# A helical minibinder against Arabidopsis PAP11

The surface that this binder covers on PAP11, the probable plastid-lipid-associated protein 11 of Arabidopsis thaliana chloroplasts, is largely hydrophobic. A helical stretch presents phenylalanines among charged side chains, and nearby strands and a loop add leucines and a tryptophan. The 95-residue binder meets it with its second and third helices.

Target sequence: CSIFANPAQRAKRKLLELISEEDRGLRTQKDPKKRDEIVNAIESMTVIGRSSITTDDSLSATWRLLWTTEKEQLFIIEKAGLFGTTAGDVLQVIDVNKRILNNVITFPPDGVFFVRSDIDIASPQRVNFRFNSAVLRGKNWELPLPPFGKGWFENVYMDGEIRVAKDIRGDYLIVDRAPYNWTESFV

Starting binder: SPETYLEQAKELLREAIELARQAVELDRAGNYQEALDLYFLAIWKLLYALFELEEALEQETDPSRREQLERLIKELEDKIREYEERARQLRELLS

Predicted complex (target, then binder):
């Protein structure tokens, strides 16, 4: 009986090891060689994931940021100290049946910035999105903010643990399934 | 285009300065929660403007234009620090 790890499992493990010390991408911004290594590992995952359907019901989850090149998210994460806090979990909350995507940046203990979007499935791996609203919320207050952005992303690889995505701007996102469900609540 | 994001950043800056001016008036009147809300909104507008200007700077090649962008970025950074410090003080008063 063979116990060899299959090539897909090795590629996934390598990707996760490459991103593990990158501070969700903040360190990668300063290291083009490391970025190239991670992108190459993402291309391996893309090959593994080609022809799969990554937009079915299993896409519905609370996804937690592991790594990204998206400058807007990284900028906000890096500047959390200006608000007297640090960024906590950064989430994508997706419900395919309700056609909803919320992008969430948490600022413990009580703060959150989130963007509500509508989504539609454009292809087996592509999701279109359009922003509806954005909100900055604290313990006893809520401020609506101008929303920004629309586009698409493609989930080039997805399994029971992680999702790897590429978007219209050429940015990358790697997320895992959070062990909790995040819901918008102001109680 | 470079002029588009520069124009957007300047509008955000004007809006943030006006919000901060209103926050100062509320702060002086003892309306600390309302002032804090406006400082947060002003800071967020300045952060978005700062992001736009940093993108503009990455694409700008003219030395004179680069210097202008760098000065505006510094001004935004200074205003963000100023407003954040006051917001921090107000949070302490309200806690």
């Amino acid at each position: 009986c063979s116990i060899f790890a299959n090539p897909a499992q090795r590629a996934k493990r390598k990707l996760l090891e490459l991103i593990s010390e990158e501070d969700r991408g903040l360190r990668t911004q300063k290291d083009p060689k490391k970025r190239d290594e991670i992108v190459n590992a993402i291309e391996s995952m893309t090959v593994i994931g080609r022809s799969s359907i990554t937009t079915d019901d299993s896409l519905s989850a609370t996804w937690r940021l592991l790594w990204t090149t998206e400058k807007e998210q990284l900028f906000i994460i890096e500047k959390a100290g200006l608000f007297g806090t640090t960024a906590g979990d950064v989430l994508q909350v997706i419900d395919v049946n309700k056609r909803i995507l919320n992008n969430v940046i948490t600022f413990p203990p009580d703060g959150v910035f989130f963007v509500r979007s509508d989504i539609d499935i454009a292809s087996p791996q592509r999701v279109n999105f359009r922003f509806n609203s954005a909100v900055l919320r604290g313990k006893n207050w809520e401020l609506p903010l101008p929303p920004f952005g629309k586009g698409w992303f493609e989930n080039v690889y997805m399994d029971g643990e992680i999702r790897v995505a590429k978007d219209i701007r050429g940015d990358y996102l790697i997320v895992d399934r959070a062990p909790y469900n995040w819901t918008e609540s102001f109680v | 285009s470079p002029e588009t994001y520069l124009e957007q950043a300047k509008e955000l800056l004007r809006e943030a300065i006006e919000l901060a001016r209103q926050a100062v008036e509320l702060d002086r009147a003892g309306n600390y929660q309302e002032a804090l809300d406006l400082y947060f909104l002003a800071i967020w507008k300045l952060l978005y403007a700062l992001f736009e200007l940093e993108e503009a700077l990455e694409q700008e090649t003219d030395p004179s234009r680069r210097e202008q962008l760098e000065r505006l970025i510094k001004e935004l950074e200074d205003k963000i620090r100023e407003y954040e410090e006051r917001a921090r003080q107000l949070r302490e008063l309200l806690s």

At the outset, binder Asp37 and Phe40 lie against target Trp141, binder Trp44, Leu47 and Phe51 cover the region around target Phe75, Ile76 and Phe83, and binder Glu55 and Glu58 form salt bridges with target Lys71. All structures and outcomes come from computed predictions, not measurements. Each round mutates the working design, the best so far, and is judged against it.

1. Carrying Leu47Phe, the modelled complex appears about as stable as the starting one. In the binder's second helix, leucine touches target Phe75, Lys79 and Phe83, and the larger ring also reaches Ile76. The pose shifts and binder Trp44 loses Ile76, so gains and losses may cancel. The mutation is not kept.

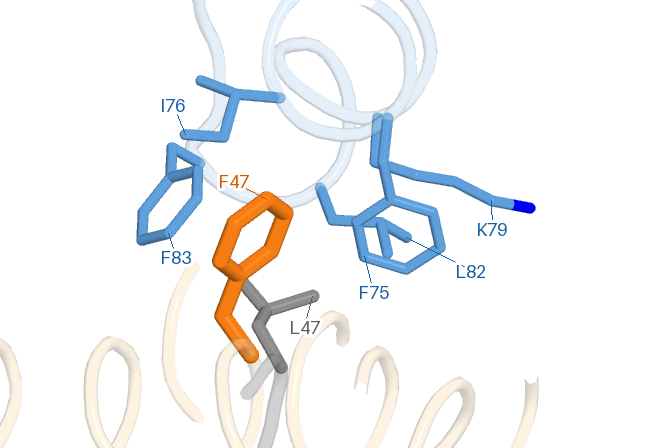
Leu47Phe beside target Phe75, Ile76, Lys79 and Phe83, with the old side chain gray, the new one orange and target residues blue. The close-ups each come from a single predicted structure, whose polar contacts are dashed; a bond that most other predictions lack is treated as absent in the text.

2. Once Glu58Asp is made, the predicted interaction is about the same, and the working design stands. Aspartate shortens the second-helix side chain that pairs with target Lys71. The variant cannot be placed reliably on the target, so the fate of that salt bridge is unknown.

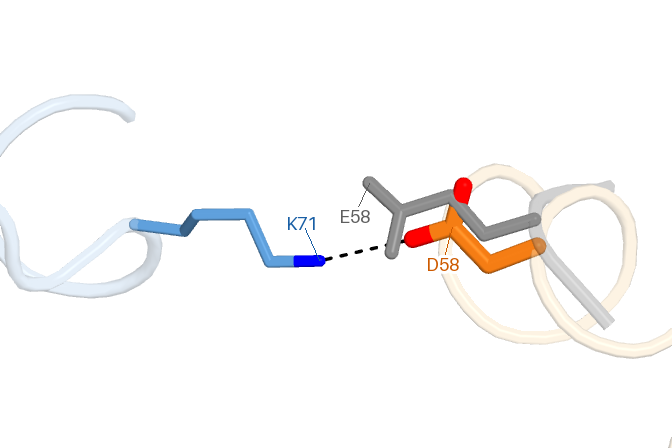
Glu58Asp near target Lys71, with the old binder laid onto the new pose.

3. The complex bearing Asp37Leu + Glu84Leu + Arg91Glu is predicted to be far tighter, and this becomes the working design. Leu37 replaces a charge against target Trp141 with a nonpolar surface. In the third helix, position 84 also sheds its charge and moves from target Leu82 to Phe83. Arg91 donated a hydrogen bond to the target's Phe83 backbone; in the shifted pose, Glu91 rests on target Trp141 and hydrogen-bonds to it and to the Lys139 backbone. Better matching of the target's aromatic rings plausibly explains the gain, though no single mutation can be credited.

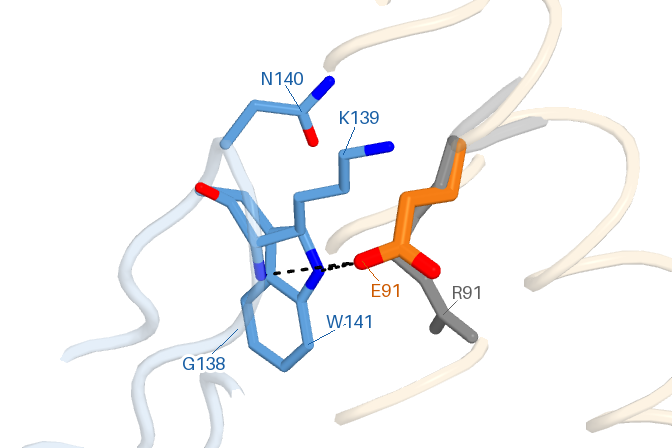
Arg91Glu beside target Gly138 to Trp141, with the old binder laid onto the new pose.

4. Predicted binding after Trp44Phe + Leu84Met + Arg88Tyr is on par with that of the working design. The smaller ring at 44 keeps target Leu145 but loses Phe113. Methionine, like leucine, lies on target Phe83, while Tyr88 retains arginine's hydrogen bond to that residue's backbone and adds packing. These changes may offset one another, and none is kept.

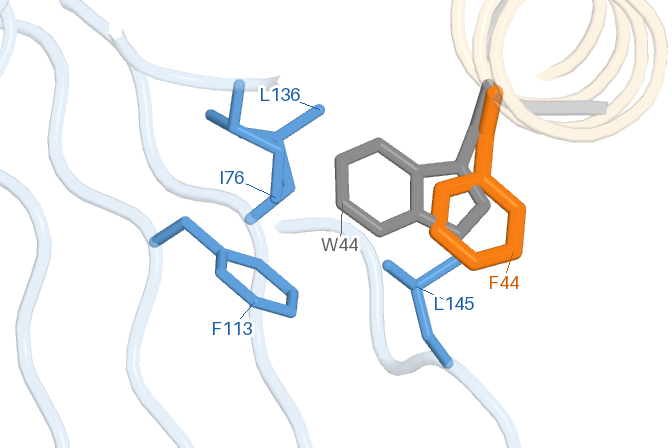
Trp44Phe among target Ile76, Phe113, Leu136 and Leu145.

5. When introduced into this binder, Leu47Phe + Leu93Lys has no appreciable effect on computed binding, and the pair is set aside. Phe47 again adds target Ile76 to leucine's contacts. Position 93, in the third helix, makes no lasting contact with the target as either residue.

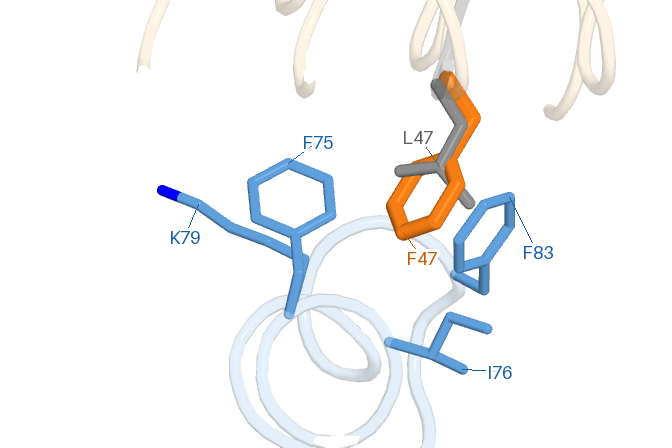
Leu47Phe beside target Phe75, Ile76, Lys79 and Phe83.

6. Introducing Glu55Leu + Arg88Tyr leaves the expected affinity essentially unchanged, and neither is retained. Leu55 gives up the salt bridge and only grazes target Lys71, while Tyr88 preserves the hydrogen bond to the target's Phe83 backbone. The bridge may be worth little, as is common where water competes for the charges.

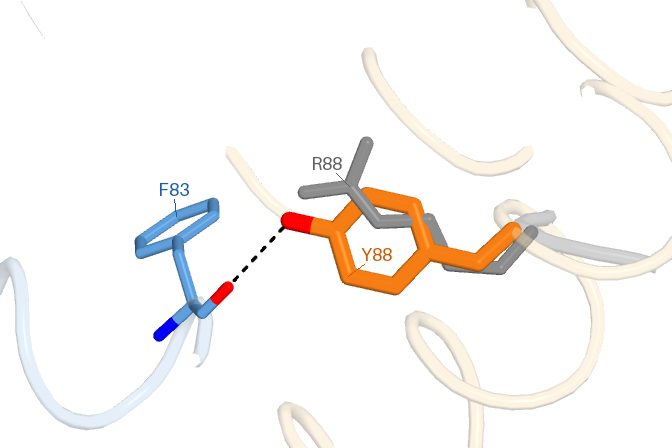
Arg88Tyr next to target Phe83.

7. Carrying Leu41Gln + Glu55Leu + Ile80Phe, the modelled complex appears more stable, and all three mutations enter the working design. Gln41 lies on target Leu143 as leucine did, and Leu55 again forfeits its salt bridge. Phe80, in the third helix, covers target Leu82 and Phe83 like isoleucine, but with a broader, aromatic face. Elsewhere, binder Trp44 gains target Phe83 and Leu136, and binder Tyr48 hydrogen-bonds to target Glu72. Binder Glu54 leaves both the like-charged target Glu78 and its salt bridge with Lys79. The benefit may come from this general resettling.

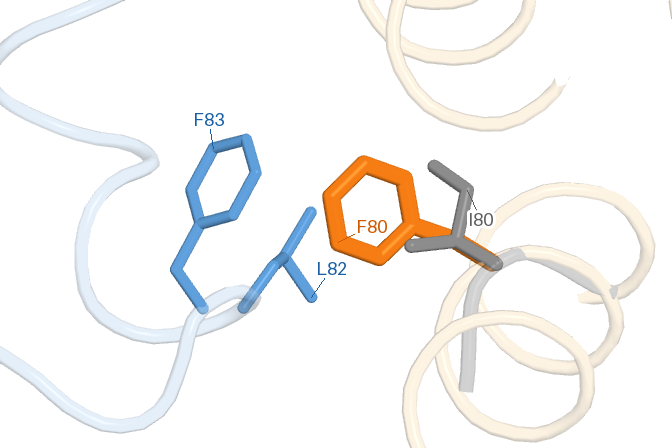
Ile80Phe against target Leu82 and Phe83.

8. Once Leu47Phe + Phe80Ile is made, the predicted interaction is preserved at about the same level. Phe47 picks up target Ile76, but binder positions 80 and 44 both lose target Phe83. One change may pay for the other, and the working design stays as it is.

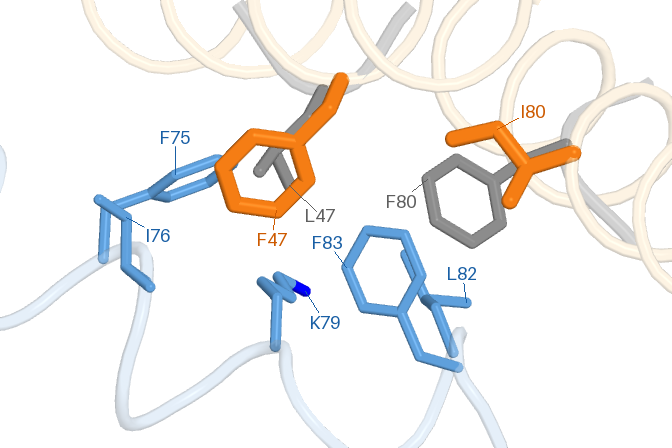
Leu47Phe + Phe80Ile around target Phe75, Ile76, Lys79, Leu82 and Phe83.

9. The complex bearing Leu47Phe + Arg88Tyr is predicted to be tighter, and both are carried forward. Phe47 extends leucine's contacts to target Ile76 and Leu82. Tyr88 keeps the backbone hydrogen bond and also leans on target Phe83, while binder Glu92 gains a salt bridge with target Lys139. Earlier variants with either mutation made no headway, but all had Ile80, so the rings at 47, 80 and 88 may work best together around target Phe83.

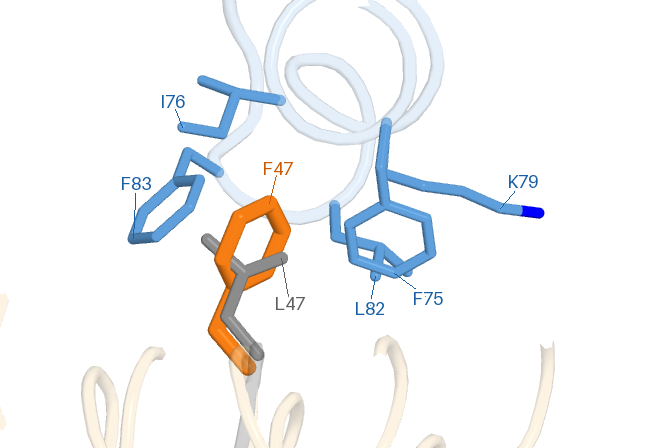
Leu47Phe among target Phe75, Ile76, Lys79, Leu82 and Phe83.

10. Computed binding after Tyr48Trp + Leu55Glu is level with that of the working design, which is retained. In the second helix, Trp48 stays against target Glu72 but trades tyrosine's hydrogen bond for contact with Ile76. Glu55 restores the salt bridge to target Lys71, while binder Phe47 loses target Leu82. The exchange seems roughly even.

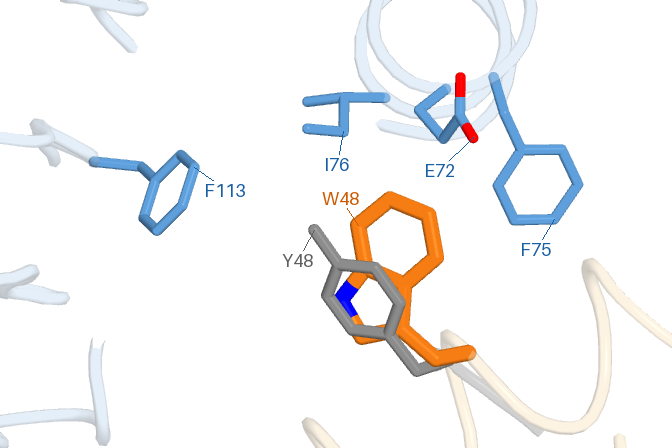
Tyr48Trp near target Glu72, Phe75, Ile76 and Phe113.

11. When introduced alone, Trp44Tyr makes little difference to predicted binding and is not adopted. Tyrosine holds target Phe113 and Leu145 but no longer reaches Phe83 or Leu136. A smaller aromatic ring apparently suffices here, perhaps helped by new contacts such as binder Leu37 with target Leu143.

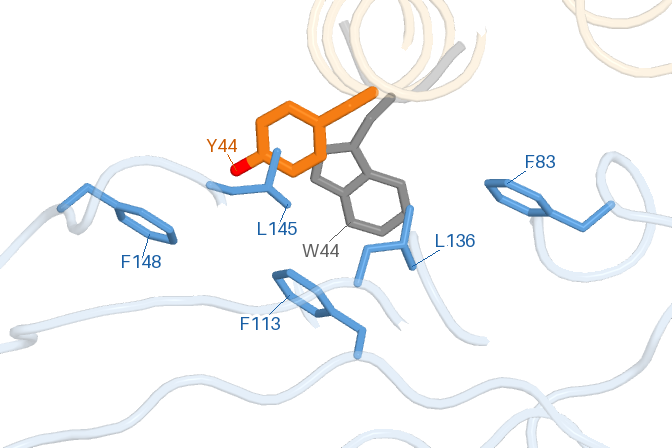
Trp44Tyr among target Phe83, Phe113, Leu136 and Leu145.

12. Introducing Tyr48Trp + Leu55Glu + Leu84Met leaves the expected affinity about where it was, and the set is dropped. Positions 48 and 55 repeat the exchanges of round 10. Met84 takes leucine's place on target Phe83, suggesting that either nonpolar chain serves.

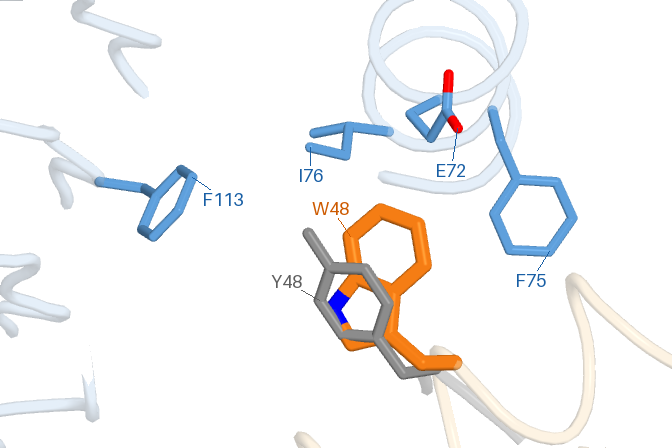
Tyr48Trp beside target Glu72, Phe75, Ile76 and Phe113.

13. Carrying Gln41Met + Trp44Phe, the modelled complex appears as stable as before, and the working design is unchanged. Met41 keeps target Leu143 and adds Leu145. Phe44, like tyrosine, retains target Phe113 and Leu145 while losing Phe83 and Leu136. This part of the surface seems tolerant of side-chain shape.

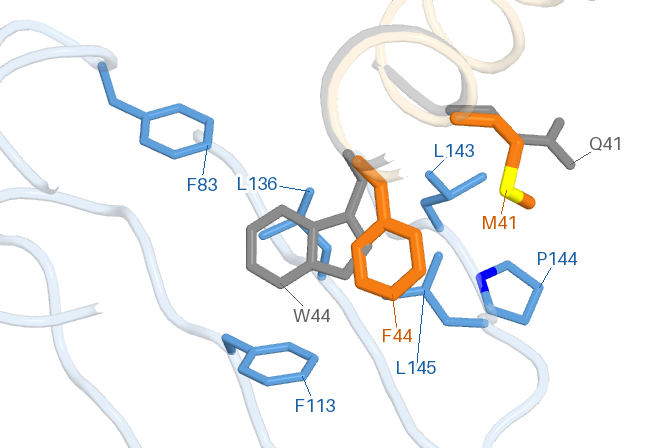
Gln41Met + Trp44Phe near target Phe113, Leu136, Leu143 and Leu145.

14. Once Leu37Lys + Phe47Val is made, the predicted interaction is severely undermined, and both are rejected. Lys37 abandons target Trp141 and merely brushes Glu142 and Leu143. Val47 keeps target Phe83 but loses Phe75, Ile76, Lys79 and Leu82. Loss of hydrophobic cover at both patches probably explains the fall, although the share of each mutation is unknown.

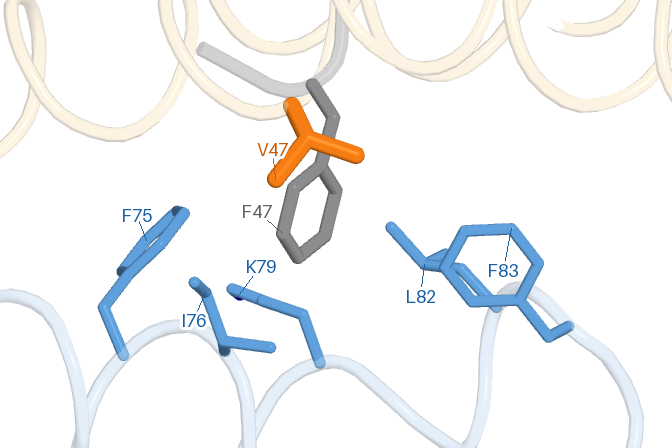
Phe47Val beside target Phe75, Ile76, Lys79, Leu82 and Phe83.

The best design overall comes from round 9. Its interface is modelled with confidence, and it is predicted to bind far better than the starting binder. It carries Asp37Leu + Leu41Gln + Leu47Phe + Glu55Leu + Ile80Phe + Glu84Leu + Arg88Tyr + Arg91Glu.

Final binder: SPETYLEQAKELLREAIELARQAVELDRAGNYQEALLLYFQAIWKLFYALFELELALEQETDPSRREQLERLIKELEDKFREYLERAYQLEELLS

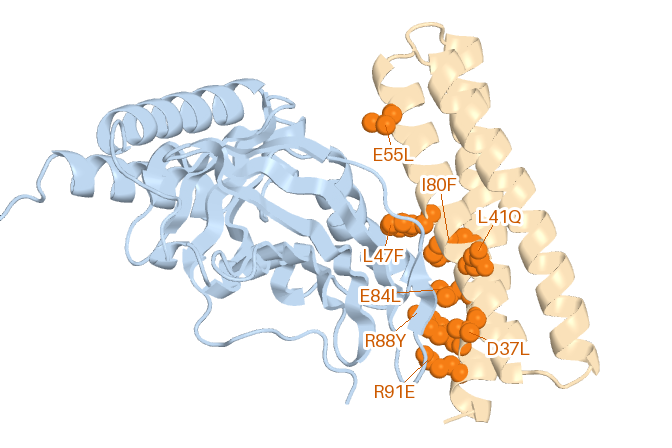
The final complex, with the target pale blue, the binder pale orange and side chains that differ from the start as orange spheres.

The predictions favor a binder that covers two patches of PAP11. On the helical patch from target Phe75 to Phe83, they favor aromatic rings together at binder positions 47, 80 and 88, with leucine or methionine at 84, alongside the unvaried Ile43 and Phe51. At target Trp141, they favor nonpolar cover from binder Leu36, Leu37 and Phe40, with Glu91 supplying hydrogen bonds to the loop. Binder position 44 accepts tryptophan, tyrosine or phenylalanine, 48 accepts tyrosine or tryptophan, 41 is permissive, and the salt bridge from 55 appears dispensable. Judging from combined mutations, the things to avoid are charges at binder positions 37 and 84 and a small side chain at 47.